Editing a minibinder against a bacterial DUF4440 domain-containing protein

Target, a bacterial DUF4440 domain-containing protein: MNKSIKILLLCVIGVQMVSGSATAQESADSELFKALKAQDSILFQIGFNKCKVEQSAALMYDDLEFYHDKSGVSHSKAEFVEIMRNGICRENNPRPTYRFLVEKSLEVFPLYNNGQLYGALQNGMHFFSTEKDKTFKESDNYALFSHLWIIENGQWKLKRVISYNHNAKAISTK

Starting binder: MSEEAKKYLESLGMYVLGNVKLSPNLTYEEFLKIAKNKFDIDVEEYPEALEKLFKKWLKKRAEYEAKQAEEEKKQ

Modelled complex:
């Protein structure tokens, strides 16, 4: 049996063994999904939307990195706090900005090391508005995000943020 | 109860029920601190809702402890 046939058979077997990844996403009823949806609420419903920046920051590693597809990279929690306080959350801001999660857009994937849960990847879609209580419309500006959450001392902490595909028009979620 | 308070109580519920394994020894005093400090809930306005939620958490913890005891018997 030549090497090309053996490699092909191994790839087929590997593909079949990867079918479990379709079941690796957490259901909305799972404890992990709930825990990370609650973290999103603390970050944004409370921290961002009410400009309680220290409540968002309390969830973050000091070395938080934020990768933005239009604005580049910020390299720390302290830099994030400064950006928020001098920008959207500045005193007497005439154009308040609110973040909203697109309903049912969240996906959560556990991260294991030797069978031990150490973190999770949280993906989703969100949009921003100057209106406080807004329902998502397809014409709204939106972005995709990925949040890397790590367990540290029994608490979920935010390590890395990727914010991408910033567009003027969005497609609805599942 | 206001719509804002409903959203924050729902989020508090997800927080505590989702973190049973990480925080298995949550006390009622700590639960109220979480409600106030993480979710901006006025704990004096919603005592019945908060007590009900904490009882739900106690039930979930008991279920988790029972599962752990069952798995230890198999080993």
């Amino acid at each position: 049996m030549n090497k090309s046939i053996k490699i092909l058979l191994l790839c087929v077997i590997g593909v079949q063994m990867v079918s479990g990844s379709a079941t690796a996403q957490e259901s909305a009823d799972s404890e992990l999904f709930k825990a990370l949806k609650a973290q999103d609420s603390i970050l944004f419903q409370i921290g961002f939307n009410k400009c309680k920046v220290e409540q968002s920051a309390a969830l973050m590693y000091d070395d938080l990195e934020f990768y933005h597809d239009k604005s580049g990279v910020s390299h720390s929690k302290a830099e994030f706090v400064e950006i928020m306080r001098n920008g959207i959350c500045r005193e007497n801001n005439p154009r308040p900005t609110y973040r909203f999660l697109v309903e049912k857009s969240l996906e959560v994937f556990p991260l294991y090391n030797n069978g031990q849960l150490y973190g999770a990847l949280q993906n989703g879609m969100h949009f921003f508005s100057t209106e406080k209580d807004k329902t998502f419309k397809e014409s709204d500006n939106y972005a995709l995000f990925s949040h890397l959450w790590i367990i540290e001392n029994g608490q979920w902490k935010l390590k890395r943020v990727i914010s991408y595909n910033h567009n003027a028009k969005a497609i609805s979620t599942k | 109860m206001s719509e804002e308070a409903k959203k924050y109580l729902e989020s508090l519920g997800m927080y505590v029920l989702g973190n049973v394994k990480l925080s298995p020894n949550l006390t009622y005093e700590e639960f109220l601190k979480i409600a106030k400090n993480k979710f901006d809930i006025d704990v004096e306005e919603y005592p019945e809702a908060l007590e009900k939620l904490f009882k739900k958490w106690l039930k979930k913890r008991a279920e988790y402890e029972a599962k752990q005891a069952e798995e230890e018997k198999k080993q």

All structures and outcomes here come from comparing computed models, not from measurement.

1. The first design carried Tyr8→Trp/Leu17→Asn/Asp40→Gln. In the starting binder, the initial reference, Tyr8 and Leu17 of helix 1 respectively rested on target Ile46 and grazed target Glu31, while loop residue Asp40 formed salt bridges with target Lys50 and Lys52. With these edits, predicted binding fell sharply. The binder could no longer be placed reliably. Added bulk or lost charge may have contributed, but no edit could be singled out.

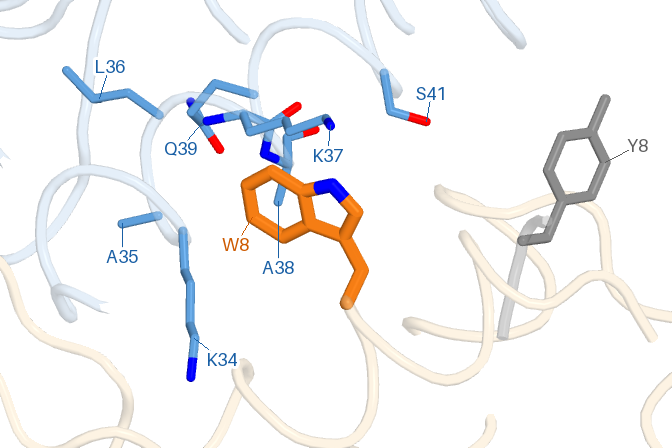
Tyr8→Trp overlaid on the reference pose, with the old side chain gray, the new one orange, and target residues including Lys37, Ala38 and Ser41 blue. Throughout, dashed lines are the polar contacts of just the one model drawn; only those that persist from model to model count as bonds in the text.

2. Glu4→Asp/Asn37→Phe/Phe39→Leu altered two helices. Binder Glu4 had paired with target Lys50; on helix 2, Asn37 had made a backbone hydrogen bond with target Gln55, and Phe39 had covered target Ile42 and Ile46. The variant's computed affinity was far below that of the reference. No dependable pose emerged. The shorter side chains at 4 and 39 perhaps reached their partners less well.

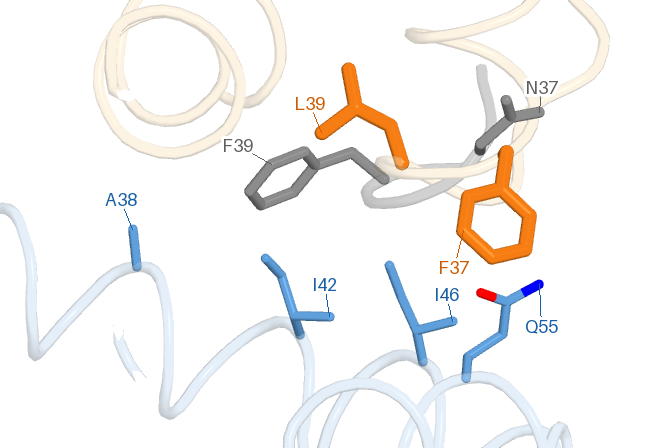
Phe39→Leu and Asn37→Phe beside target Ala38, Ile42, Ile46 and Gln55.

3. Leu17→Asn/Lys38→Arg/Asp40→Met changed the leucine near target Glu31, a helix 2 lysine lying against target Ile42, and the aspartate bridging two target lysines. With these in place, the binder was expected to bind much worse. Its position was too uncertain to read contacts from. Methionine cannot form salt bridges, which offered one possible cause.

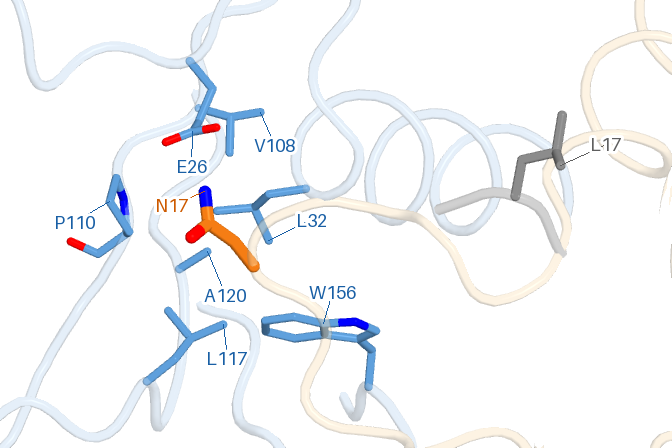
Leu17→Asn overlaid on the reference pose, with target residues including Leu32, Leu117 and Trp156.

4. Phe39→Tyr added a hydroxyl to the binder ring that covered target Ile42 and Ile46. With it installed, the design was predicted to be a far inferior binder. It found no well-defined pose. Because the edit stood alone, it suggested that a polar group was costly against this hydrophobic patch.

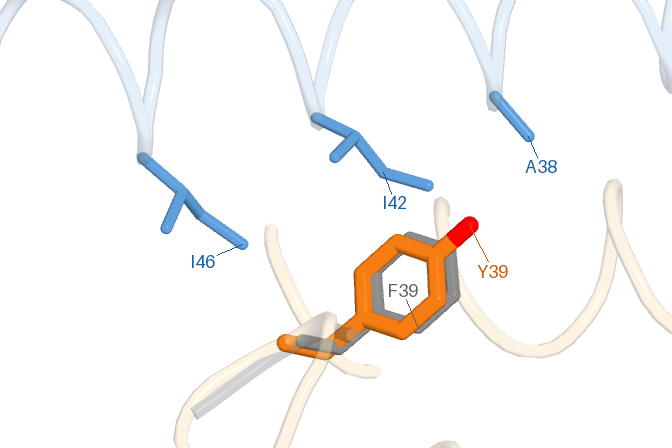
Phe39→Tyr beside target Ala38, Ile42 and Ile46.

5. In Tyr15→Gln/Asn37→Tyr/Asp40→Tyr, the first edit replaced a helix 1 ring seated on target Ala38 and Ile42; the others replaced the partners of target Gln55, Lys50 and Lys52. The modelled complex was much less stable. No arrangement could be trusted, possibly because aromatic packing and charge pairing were removed together.

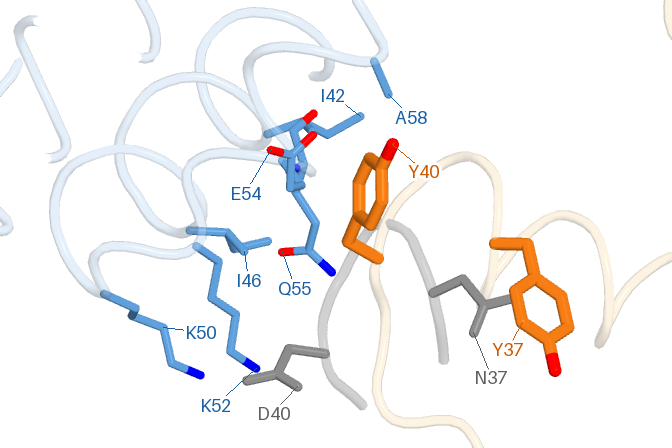
Asp40→Tyr and Asn37→Tyr overlaid on the reference pose, with target residues including Lys50, Lys52 and Gln55.

6. Next came Asn19→Ser/Lys21→Arg/Asn37→His. On helix 1, Asn19 had hydrogen-bonded to target Trp156 and Lys21 had brushed target Glu31, while helix 2's Asn37 had met target Gln55. The binder ended up with far weaker predicted binding. Its placement was unresolved. Serine may have been too short to reach the tryptophan, though the other edits could equally have mattered.

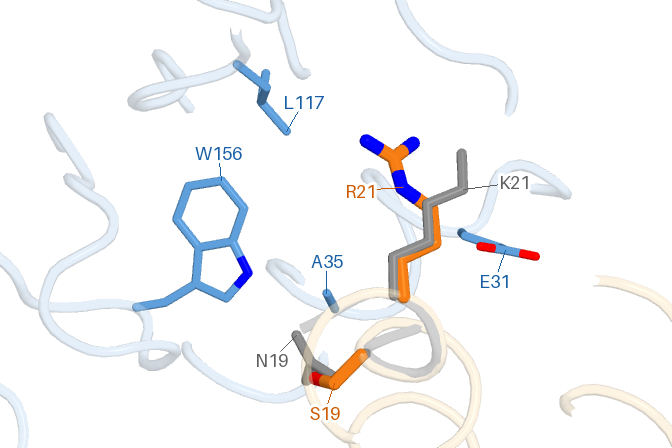
Lys21→Arg and Asn19→Ser overlaid on the reference pose, with target Glu31, Ala35, Leu117 and Trp156.

7. Lys21→Asn put a short, neutral amide in place of the lysine that brushed target Glu31. Predicted binding went up, and this design became the reference. Binder Asn21 made no lasting contact, but binder Tyr8 gained packing against target Gln45. The local contacts did not explain the gain, which may have been indirect.

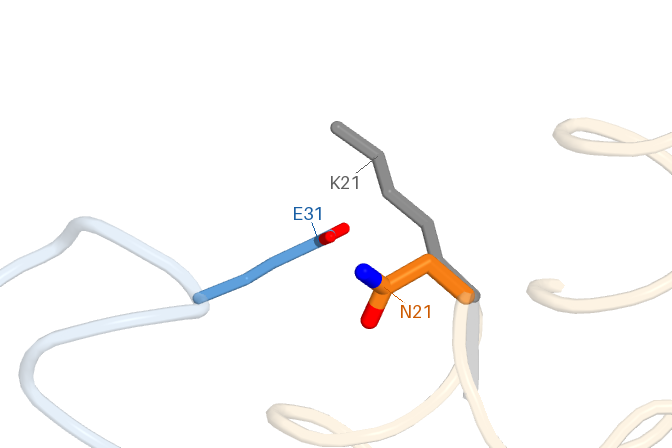
Lys21→Asn beside target Glu31.

8. Ser11→Ala removed the helix 1 hydroxyl that hydrogen-bonded to target Ser41. Compared with the reference, the variant had much lower computed affinity. It could not be positioned with any certainty. Alanine generally suits helices, so the missing hydrogen bond seemed a likelier cause than a damaged fold.

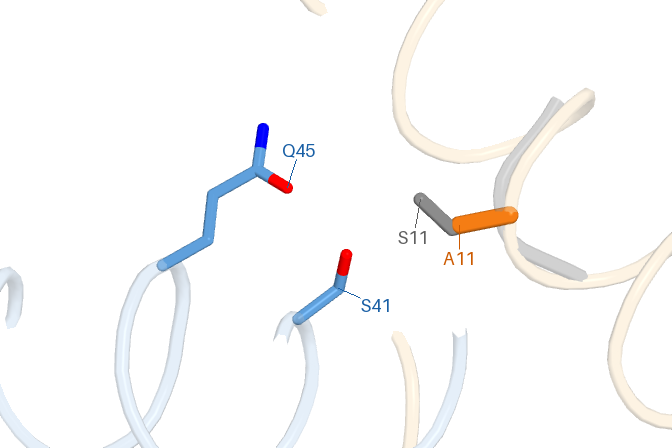
Ser11→Ala overlaid on the reference pose, with target Ser41 and Gln45.

9. Lys38→Arg was then made alone. The binder lysine had lain against target Ile42 and made a backbone hydrogen bond with target Gln55. With arginine in place, the binder was modelled as binding far worse. Arg38 kept the packing but not the hydrogen bond, the pose moved, and Lys60 on binder helix 3 lost its salt bridge to target Glu31. Since charge was preserved, the broader guanidinium group probably fitted poorly.

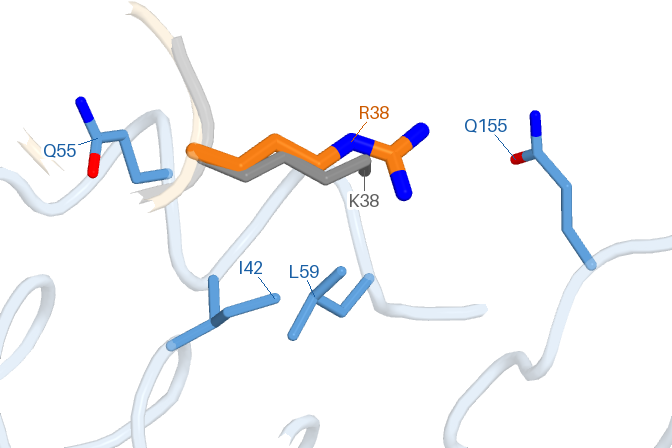
Lys38→Arg beside target Ile42, Gln55, Leu59 and Gln155.

10. Tyr8→Leu/Met14→Asp/Asn21→Ser all lay on helix 1. Tyr8 had contacted target Gln45 and Ile46, Met14 had leaned on target Lys34 and Lys37, and Asn21 had lacked a regular partner. The design proved a superior binder in the prediction and became the reference. Leu8 retained target Gln45, Asp14 retained target Lys34, and Ser21 hydrogen-bonded to target Glu31, including through backbone. Binder Glu10 gained a salt bridge to target Lys37, while binder Asn19 and Lys60 lost their links to target Trp156 and Glu31. A more acidic face plausibly suited the target's lysines, but the credit belonged to the set.

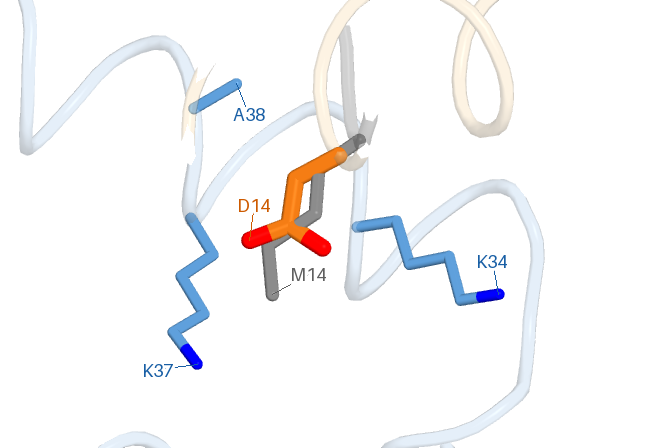
Met14→Asp beside target Lys34, Lys37 and Ala38.

11. Tyr15→Glu/Phe39→Tyr/Asp40→Glu edited both binder rings on target Ile42, of which Tyr15 also covered target Ala38, along with the acid paired with target Lys50 and Lys52. The complex was computed to be far less stable. Glu40 kept both salt bridges and Tyr39 still packed in this background, but Glu15 only skimmed the patch. Binder Leu22 left target Trp156, although binder Asp14 gained packing and a salt bridge with target Lys37. Putting a charge over hydrophobic surface probably hurt, and the hydroxyl at 39 may have added to the cost.

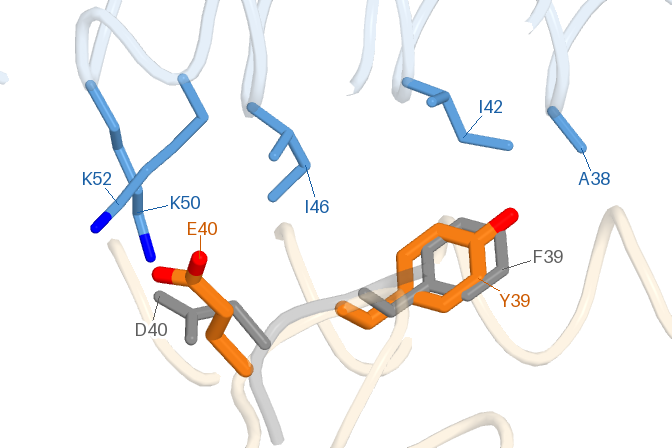
Asp40→Glu and Phe39→Tyr beside target residues including Ile42, Lys50 and Lys52.

12. Asp14→Thr/Gly18→Lys/Asp40→Gln followed. Binder Asp14 had touched target Lys34, Gly18 on helix 1 had sat lightly against target Glu31, Lys34 and Ala35, and Asp40 had held its two target lysines. The binder ended up binding much worse in the model. No reliable pose remained. Removing two acids and adding a lysine may have repelled this lysine-rich surface, or crowded position 18.

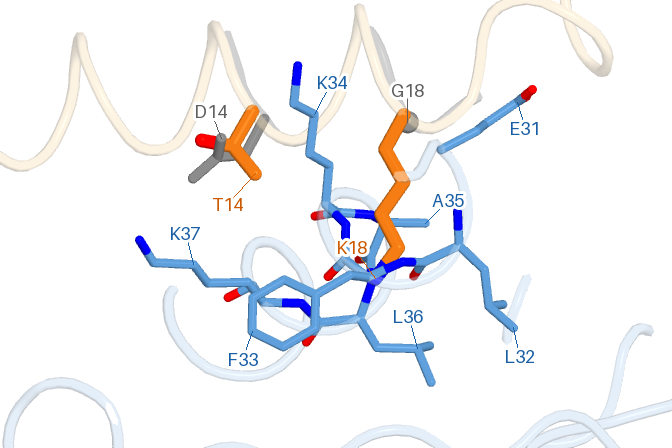
Asp14→Thr and Gly18→Lys overlaid on the reference pose, with target residues including Glu31, Lys34 and Ala35.

13. Tyr15→Leu exchanged the ring on target Ala38 and Ile42 for a smaller, branched side chain. Predicted binding dropped steeply. Leu15 settled against target Ala35 and Gln39 instead. Binder Asn19, Leu22 and Ser23 gained contacts with target Trp156, Ile151 and Gly154, respectively, while binder Glu10, Ser11 and Ser21 lost polar links to target Lys37, Ser41 and Glu31. Hydrophobicity alone seemed insufficient; the ring's reach may have helped seat the whole helix.

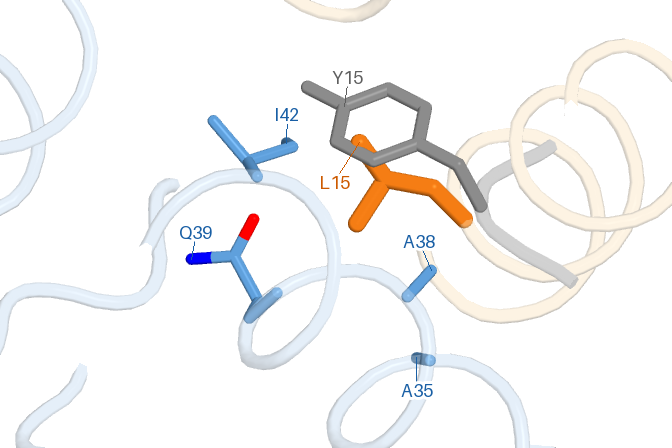
Tyr15→Leu beside target Ala35, Ala38, Gln39 and Ile42.

14. Lys7→Glu/Leu17→Val/Glu65→Lys reversed two charges and shortened a hydrophobic side chain. On helix 1, Lys7 had grazed target Gln45, and Leu17 target Glu31 and Lys34; Glu65 on helix 3 had no persistent contact. The variant's predicted affinity was higher, making it the reference. Glu7 formed a salt bridge with target Lys134, Val17 remained marginal, and Lys65 found no regular partner. Binder Asn19 and Lys60 regained target Trp156 and Glu31, while binder Ser21 lost its hydrogen bonds to that glutamate. The new charge pair was a plausible contributor, though it was not isolated.

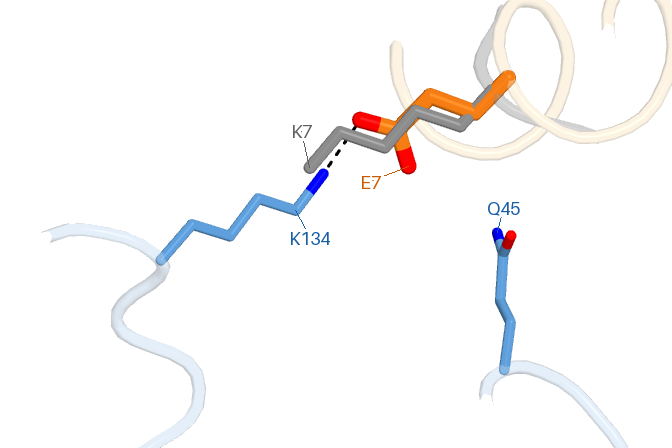
Lys7→Glu beside target Gln45 and Lys134.

15. Glu7→His/Asp14→Asn/Phe39→Met replaced the partners of target Lys134, Lys34 and Ile42, respectively. With these edits, the binder was expected to bind worse, and the reference stayed. His7 lost the salt bridge and merely brushed target Gln45. Asn14 and Met39 kept their packing, but binder Asn37 lost its backbone bond with target Gln55, and binder Lys38 came off target Ile42. Weaker charge pairing and a less well seated helix 2 may both have contributed.

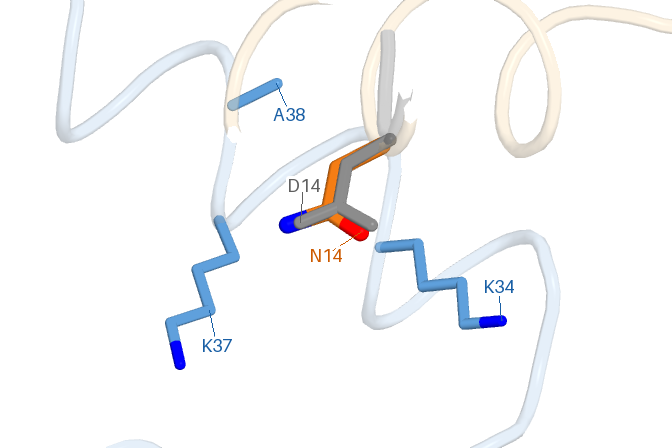
Asp14→Asn beside target Lys34, Lys37 and Ala38.

Design 14 was the best overall, with far better predicted binding than the start. It carried Lys7→Glu/Tyr8→Leu/Met14→Asp/Leu17→Val/Lys21→Ser/Glu65→Lys.

Final binder: MSEEAKELLESLGDYVVGNVSLSPNLTYEEFLKIAKNKFDIDVEEYPEALEKLFKKWLKKRAEYKAKQAEEEKKQ

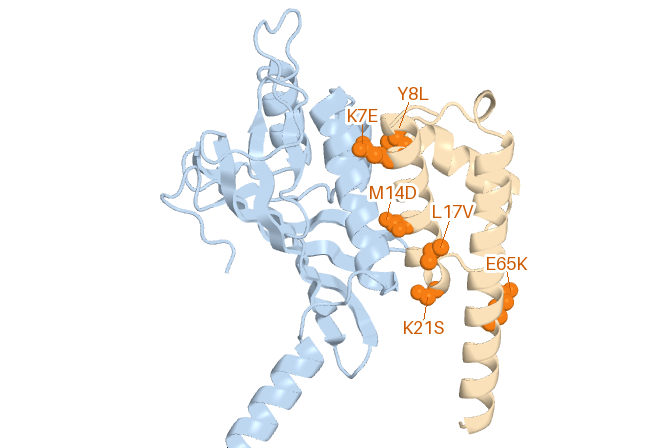
The final complex, with the target pale blue, the binder pale orange, and side chains that differ from the start as orange spheres.

The predictions favored a binder that covered target Ile42 with tyrosine at 15, lysine at 38 and phenylalanine at 39, and offered target Ser41 a serine hydroxyl at 11. These positions had the clearest evidence, because even conservative single edits (leucine at 15, arginine at 38, tyrosine at 39, alanine at 11) greatly weakened predicted binding.

Around that core, the predictions favored acids facing the target's lysines: binder Glu4 with target Lys50, Glu7 with target Lys134, Asp14 against target Lys34, and Asp40 with target Lys50 and Lys52. That support came from contacts and combined edits, so each acid's individual worth remained uncertain. Binder Leu8 on target Gln45, Asn19 and Leu22 at target Trp156, backbone bonds from 37 and 38 to target Gln55, and Lys60 paired with target Glu31 completed the interface. The modelled gains came from edits around the core, while reshaping the core or stripping away the surrounding acids was disfavored.